A binder for this site on mitochondrial peroxiredoxin-5 from Panagrolaimus faces a mixed chemical surface. Acidic side chains and exposed backbone lie beside aromatic and aliphatic groups, so covering the nonpolar parts risks stripping water from polar neighbours, which then need new partners.

Target sequence: MATPPTPDWSTLPKPTDDGGVTHLEGMQMPCLCLTAVEMSNDKDLQINLSSLRGVTVIFAFPRTGKPNVEPPPEWNEIPGARGCTPQNCSYKNLYEDFRKAGVRQIFGLSTQDPSYQRELVDRLCLPFPQLCDNEKQLIKALTLPTFEFEGETMLKRFAMILYDGLIVKVFYPVFPPDKNASQVLEWVRKNKAF

Starting minibinder, 84 residues: SYPELQRALKKLFNLHKKKKGDIKADPSLSEEEKERQLMLAFVAFRILRREIKRANRNGIAITEEEVFEIFNELLEERGLKTVK

Here is the predicted structure of the unmutated complex.
């Protein structure tokens, strides 16, 4: 199983806080169903976001690279675009710690379609599903931060913690991507009464 | 409606956040008492959140002013100081 090497984060442009998530804390997730894909399940899931119970972590990212394919040079120039695979791996590596801390579920979130995300989930053996906002329903409903690349809309990198569908904490900008999981886990451990 | 629900829930979230901050910053409270008060404030938050969602399902909008008043009532019932 091939994964791209972790970049030297010092060589990549750092994202800045453009205020794109300041409205999110305190919002309730909309009554909206997204397709989700998970390892070892050939059938796609339908997840009603307003029905999520307990503590949920959702981490958003632009787009993972394909194995053995170099990203175009322009990708490396976009602040925060690089690092989706290391971020996903970091959540995988801490998955059991999240469960012990009381996190009921973790979702990745991107604008990639289910077949694209199925490749990712199976290749990385991710123990959590990927939410596919390829029709930009959640982006529009919550006014999520995005950027354009090659005519496609990409989510900017952020993470959020939900309690029974209420957004109680947002992490943005996320940099470096591979420290986001531990940052979120530390917050969950310290904040038991949301 | 969804916009009305969002306004009420966001008001509640902000009030709860302020109350947690007040508790954490209170130098007269022991760490044990802070933990107790944070839990009681969380109970008040959960009760009102449930009521706001139930009211919305029944077509009833709870206003931001009502959220303020009811949250403070729930705090007082639990022996906690109100939020301004």
């Amino acid at each position: 199983m091939a994964t791209p090497p972790t970049p030297d984060w010092s060589t990549l442009p750092k994202p800045t806080d453009d205020g794109g998530v300041t409205h999110l804390e305190g919002m309730q997730m909309p009554c909206l169903c997204l397709t989700a894909v998970e390892m070892s399940n050939d059938k796609d899931l339908q997840i009603n976001l307003s029905s999520l119970r307990g503590v949920t972590v959702i981490f958003a990212f632009p787009r993972t690279g394909k194995p053995n394919v170099e990203p175009p040079p322009e990708w490396n120039e976009i602040p925060g675009a690089r690092g989706c695979t290391p971020q996903n791996c970091s959540y995988k590596n801490l998955y059991e710690d999240f469960r012990k801390a009381g996190v009921r579920q973790i979702f990745g979130l991107s604008t990639q379609d289910p077949s694209y995300q199925r490749e990712l989930v199976d290749r990385l053996c991710l123990p959590f599903p990927q939410l596919c906002d390829n029709e930009k329903q959640l982006i529009k409903a919550l006014t999520l931060p995005t950027f354009e690349f090659e005519g496609e809309t990409m989510l900017k990198r952020f993470a959020m913690i939900l309690y029974d569908g209420l957004i109680v904490k947002v992490f943005y900008p996320v940099f470096p991507p591979d420290k986001n999981a531990s940052q979120v886990l530390e917050w969950v451990r310290k904040n038991k009464a949301f | 409606s969804y916009p009305e629900l969002q306004r009420a829930l966001k008001k509640l979230f902000n009030l709860h956040k302020k109350k947690k901050g007040d508790i954490k910053a209170d130098p007269s409270l022991s760490e044990e008492e802070k933990e107790r008060q944070l839990m009681l404030a969380f109970v008040a938050f959960r009760i009102l959140r449930r009521e706001i969602k139930r009211a919305n399902r029944n077509g009833i909008a709870i206003t931001e002013e009502e959220v303020f008043e009811i949250f403070n009532e729930l705090l007082e019932e639990r022996g906690l100081k109100t939020v301004k």

All structures and binding outcomes here are computed predictions, not measurements.

Two binder helices form the interface. The first presents Tyr2, Gln6, Leu9, Lys10, Phe13 and Lys17 to the target loop spanning His23 to Pro30, while its Lys20 reaches the target's terminal Phe194. The second presents Phe42, Phe45 and Arg49 around target Tyr163 and Leu166. Every substitution is in the binder, and the starting design is the first lead.

## Variant 1: Lys10 and Lys53

With p.Lys10Asn and p.Lys53Asn, the binder is predicted to bind less avidly. Binder Lys10 hydrogen-bonds to the backbone of target His23, whereas binder Lys53 only grazes the target. Asparagine may be too short to keep that bond, but the variant cannot be placed reliably enough to tell.

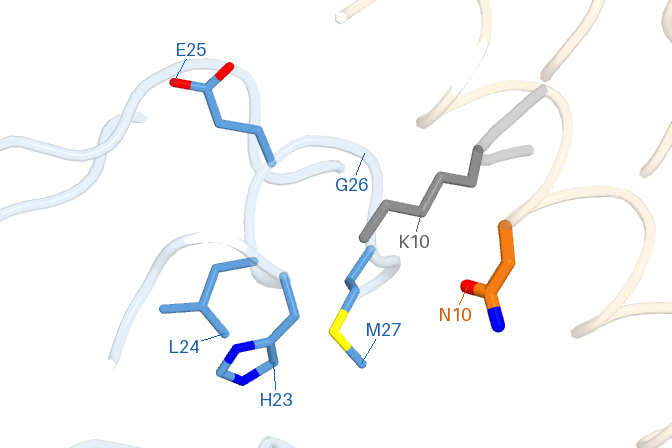
The p.Lys10Asn site beside target His23 to Met27, with the old side chain gray, the new one orange and target residues blue. These views use one predicted model apiece and draw its polar contacts as dashes; the text follows the consensus of the predictions, so the two can differ.

## Variant 2: Leu9 and Phe42

Predicted affinity after p.Leu9Val and p.Phe42Tyr is reduced. Binder Leu9 rests on target Gln28, and binder Phe42 on target Tyr163, Ala193 and Phe194. Valine shortens one side chain and tyrosine adds a hydroxyl to the other. Either could disturb packing, although the new binding geometry is uncertain.

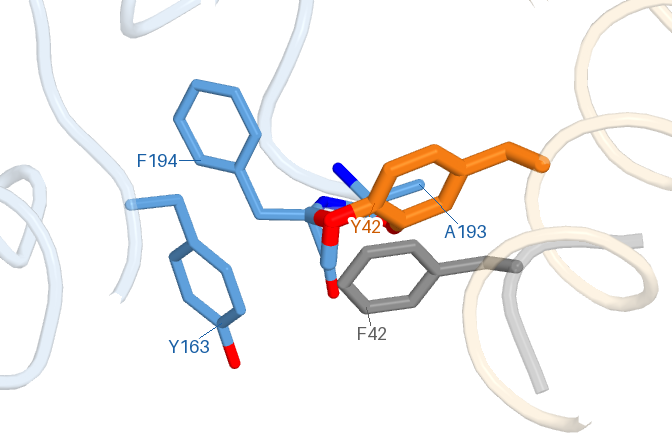
The p.Phe42Tyr site with target Tyr163, Ala193 and Phe194.

## Variant 3: Lys17 and Arg49

For p.Lys17Gln with p.Arg49Met, computed affinity shows a large improvement over the current lead. Binder position 17 gives up a salt bridge with target Glu25 for a glancing contact with target Phe194. Binder Arg49 hydrogen-bonds to target Gln28 and the backbone of Tyr163 and Asp164; methionine loses those bonds and packs against target Tyr163, Asp164 and Leu166.

Meanwhile, binder Lys53 takes over bonds to target Gln28 and the Asp164 backbone, and binder Leu9 gains contact with target Leu166. Plausibly, methionine suits the nonpolar patch while lysine satisfies its polar rim, though neither substitution is tested alone. Both are carried forward.

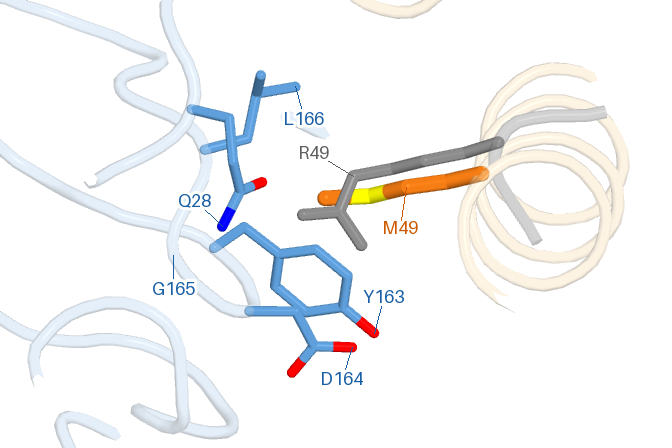
The p.Arg49Met site with target Gln28 and Tyr163 to Leu166.

## Variant 4: Phe13 and Lys20

With p.Phe13Val and p.Lys20Glu, the binder is expected to bind far less avidly. Binder Phe13 covers target Glu25, Gly26 and Val168, and binder Lys20 bonds to the backbone of target Phe194. No dependable arrangement emerges, but valine offers less surface, and glutamate cannot donate lysine's hydrogen bond.

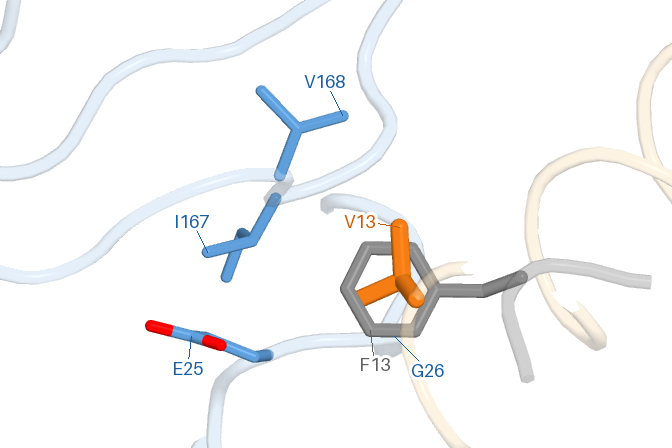
The p.Phe13Val site with target Glu25, Gly26, Ile167 and Val168.

## Variant 5: Tyr2 and Lys10

Modelled affinity after p.Tyr2Phe and p.Lys10His is essentially unchanged, so the current lead stays. The new residues still lie against target Pro30 and Gly26, respectively. Hydrogen bonds to the target backbone at Gln28, His23 and Glu25 disappear, as does binder Leu9's contact with target Leu166. Those bonds may be worth little because water can replace them.

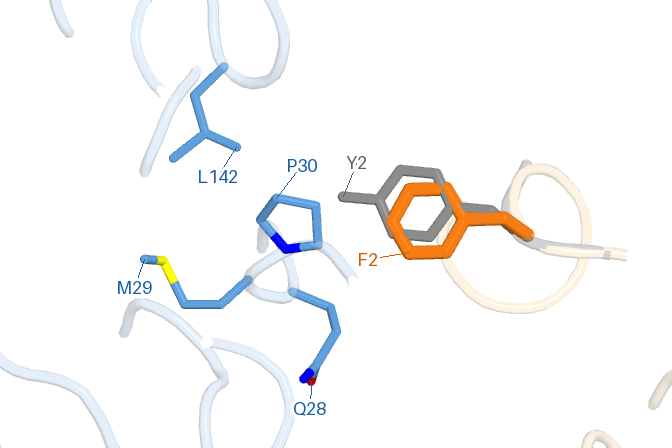
The p.Tyr2Phe site with target Gln28, Met29, Pro30 and Leu142.

## Variant 6: Leu9 and Arg50

For p.Leu9Gly with p.Arg50Asp, predicted affinity declines from the current lead. Glycine loses leucine's packing against target Gln28 and Leu166 and may loosen the helix, although binder Leu5 now meets Gln28. Aspartate brings a negative charge close to target Asp164, so repulsion may also contribute.

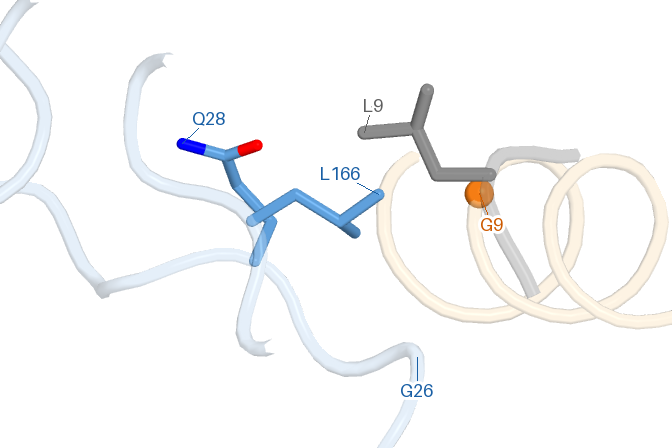
The p.Leu9Gly site with target Gly26, Gln28 and Leu166.

## Variant 7: Arg46 and Arg50

With p.Arg46Phe and p.Arg50Tyr, both on the second helix, the binder is predicted to bind less avidly. Position 46 still lies against target Tyr163, while position 50 loses only marginal contacts. These changes explain little, though removing positive charge near target Asp164 may matter.

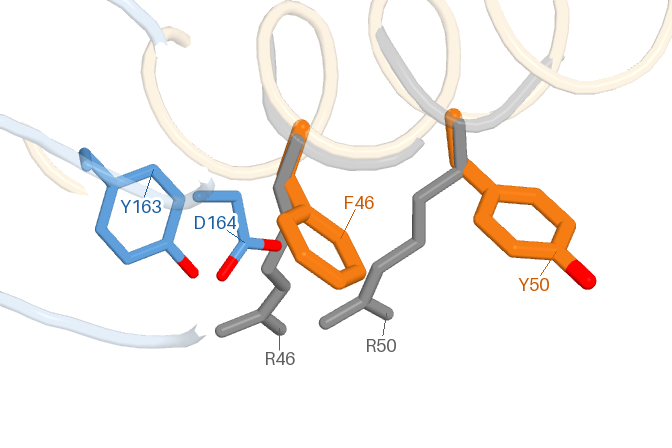
The p.Arg46Phe and p.Arg50Tyr sites with target Tyr163 and Asp164.

## Variant 8: Phe42 and Arg46

Computed affinity after p.Phe42Leu and p.Arg46Tyr is greatly reduced. Binder Leu42 keeps target Ala193 and Phe194 but no longer reaches target Tyr163, which binder position 46 still contacts. This suggests that phenylalanine usefully bridges the target's strand and tail, though replacing arginine may share the cost.

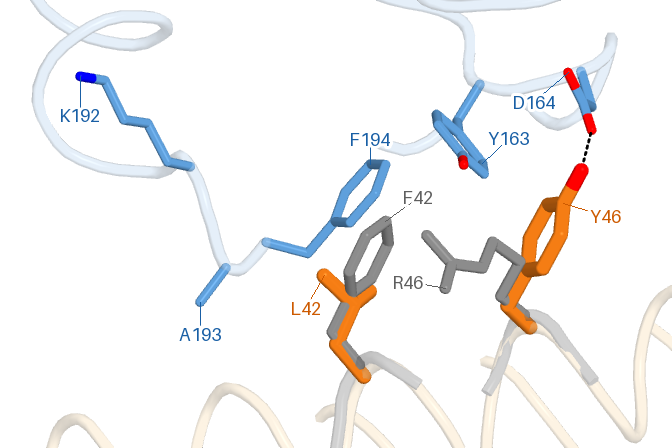
The p.Phe42Leu and p.Arg46Tyr sites with target Tyr163, Asp164 and Lys192 to Phe194.

## Variant 9: Phe13 and Arg46

For p.Phe13His with p.Arg46Ile, modelled affinity falls below the current lead's. Histidine keeps phenylalanine's packing partners and adds a hydrogen bond to target Glu25, while isoleucine retains contact with target Tyr163. The contacts do not explain the decline; burying a more polar ring against target Val168 is one possible cost.

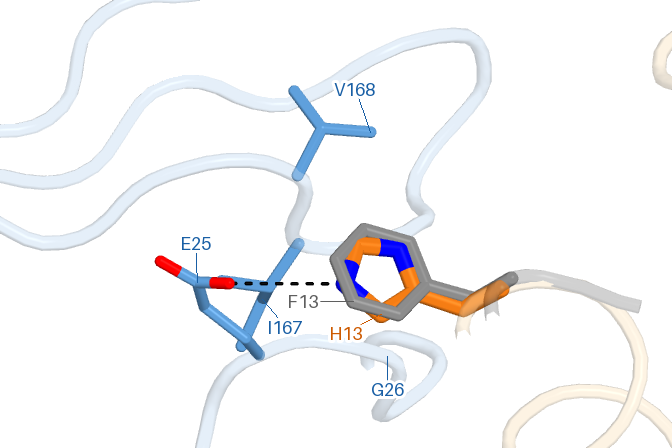
The p.Phe13His site with target Glu25, Gly26, Ile167 and Val168.

## Variant 10: Leu9 and Phe42

With p.Leu9Ser and p.Phe42Tyr, the binder is expected to bind far less avidly. Serine exchanges leucine's packing for hydrogen bonds to target Gln28 and the Gly26 backbone. Tyrosine keeps target Ala193 but loses Tyr163 and Phe194.

Elsewhere, binder Tyr2 switches its backbone partner from target Gln28 to Ala141, binder Met49 leaves target Tyr163, and binder Lys53 loses its bond to target Gln28. The new contacts apparently cannot repay the disrupted packing.

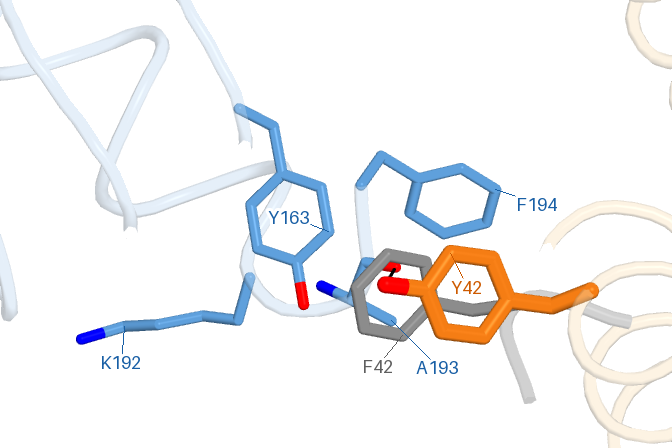
The p.Phe42Tyr site with target Tyr163 and Lys192 to Phe194.

## Variant 11: Leu38 and Phe45

Predicted affinity after p.Leu38Ile and p.Phe45Asn is sharply reduced. Binder position 38 only brushes target Ala193 with either side chain. Binder Phe45 covers target Leu166, whereas asparagine makes no lasting contact, so losing that hydrophobic cover is the likelier cause.

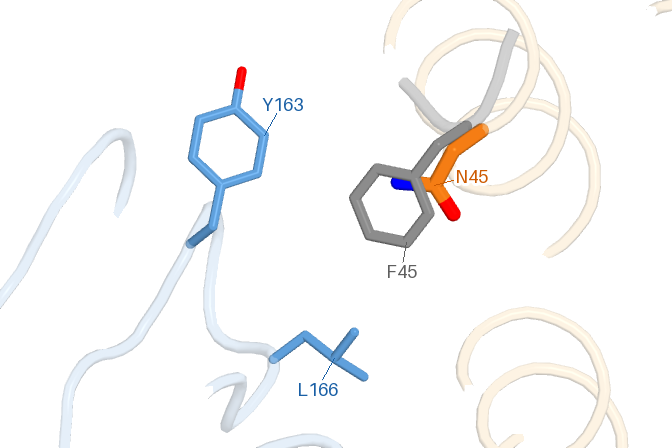
The p.Phe45Asn site with target Tyr163 and Leu166.

## Variant 12: Leu9 and Lys53

For p.Leu9Arg with p.Lys53Arg, computed affinity declines steeply from the current lead. Both original residues meet target Gln28, leucine by packing and lysine by hydrogen bonding. Two bulky cations might crowd this spot and put charge against target Leu166, but the variant's placement is unresolved.

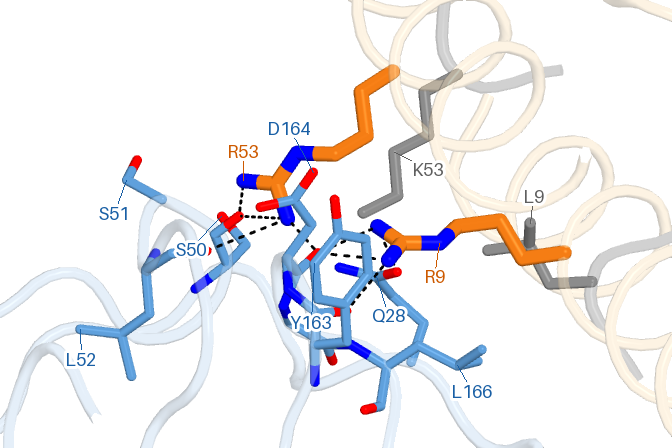
The p.Leu9Arg and p.Lys53Arg sites with target residues including Gln28, Asp164 and Leu166.

## Variant 13: Met49 and Arg50

With p.Met49Glu and p.Arg50Leu, the binder is predicted to bind much less avidly. Its new contacts cannot be assigned. In the current lead's geometry, glutamate would put a carboxylate against target Asp164 and Leu166, just as leucine removes a nearby positive charge that might offset it.

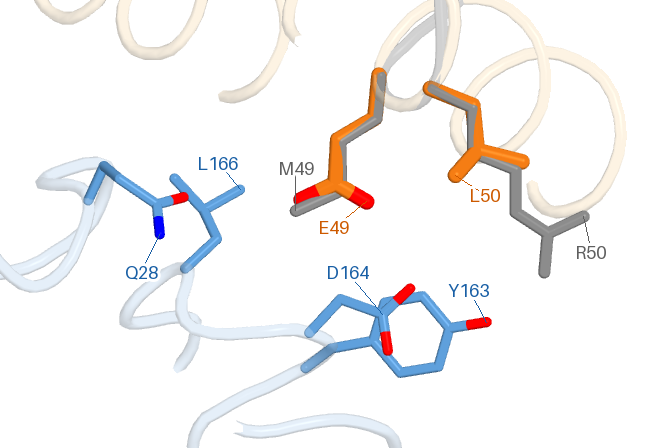
The p.Met49Glu and p.Arg50Leu variant laid onto the current lead's pose, with target Gln28, Tyr163, Asp164 and Leu166.

## Variant 14: Tyr2 and Phe42

Modelled affinity after p.Tyr2Ile and p.Phe42Ile is greatly reduced. The binder loses one ring against target Pro30 and another between target Tyr163 and Phe194. Branched isoleucine may reproduce neither broad contact, although there is no trustworthy structure to check.

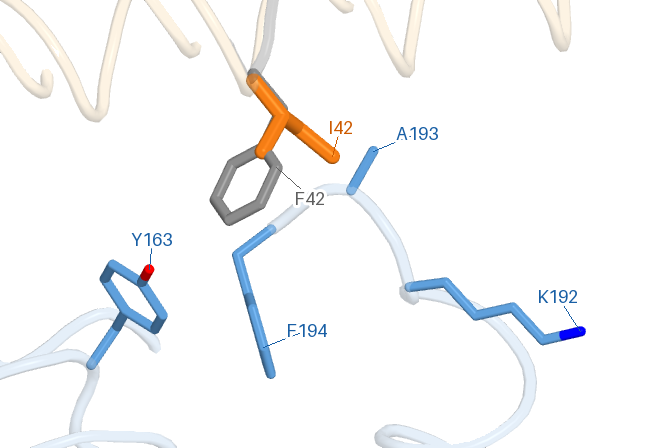
The p.Phe42Ile site laid onto the current lead's pose, with target Tyr163 and Lys192 to Phe194.

## Variant 15: Phe13 and Met49

For p.Phe13His with p.Met49Asn, expected affinity drops far below the current lead's. Both substitutions put polar groups where nonpolar side chains meet target Val168 and Leu166, respectively. Dehydrating those groups may be costly, but how this variant would sit remains unclear.

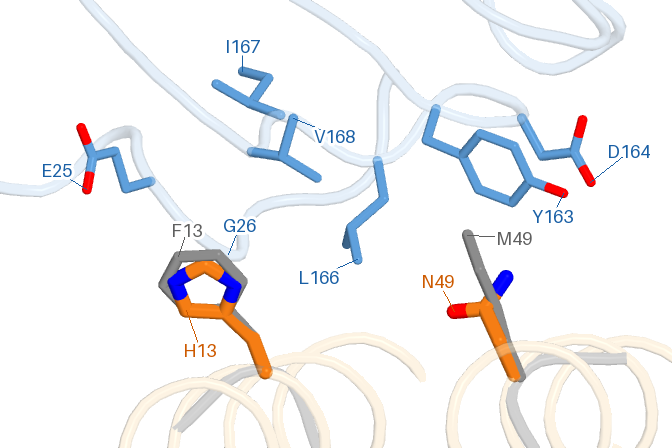
The p.Phe13His and p.Met49Asn variant laid onto the current lead's pose, with target residues including Glu25, Tyr163, Leu166 and Val168.

## Variant 16: Met39 and Thr82

With p.Met39Phe and p.Thr82Ile, the binder is predicted to bind more avidly. Binder Met39, on the second helix, skims target Ala193, while its replacement has no persistent target contact. Neither does binder loop position 82, before or after. The contacts leave the gain unexplained, though an effect on the binder's own fold is possible. Both substitutions are kept.

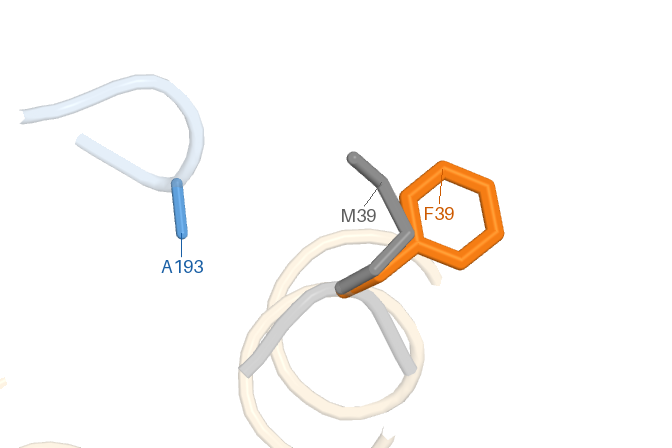
The p.Met39Phe site with target Ala193.

## The final design

The best design combines p.Lys17Gln, p.Met39Phe, p.Arg49Met and p.Thr82Ile. Its interface is confidently modelled, and its predicted binding is far better than that of the starting design.

Final sequence: SYPELQRALKKLFNLHQKKKGDIKADPSLSEEEKERQLFLAFVAFRILMREIKRANRNGIAITEEEVFEIFNELLEERGLKIVK

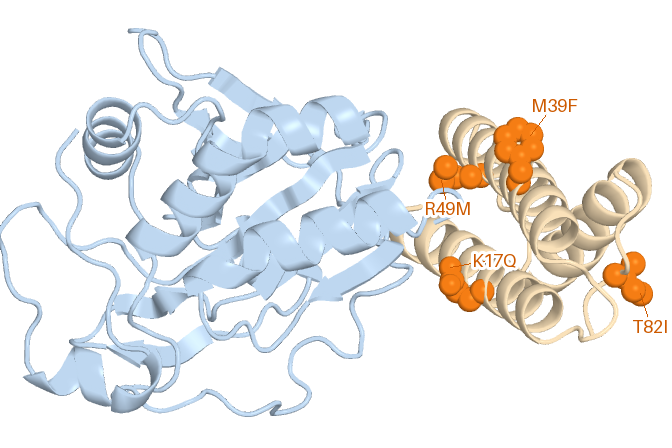
The whole final complex, with the target pale blue, the binder pale orange and side chains that differ from the start as orange spheres.

Because the substitutions come in pairs, preferences at single positions are inferences. The predictions favor a nonpolar binder face: Leu9, Phe45 and Met49 around target Leu166, Phe13 over target Gly26 and Val168, and Phe42 bridging target Tyr163 and Phe194.

Around that face, they favor hydrogen-bond donors: binder Gln6 and Lys53 toward target Gln28, Lys53 also toward the target's Asp164 backbone, and Gln17 and Lys20 toward its Phe194 backbone. Arginine is best retained at binder positions 46 and 50, while positions 2 and 10 tolerate phenylalanine and histidine. The predictions argue against shrinking the central hydrophobic side chains, making them polar even to gain a hydrogen bond, or placing negative charge near target Asp164.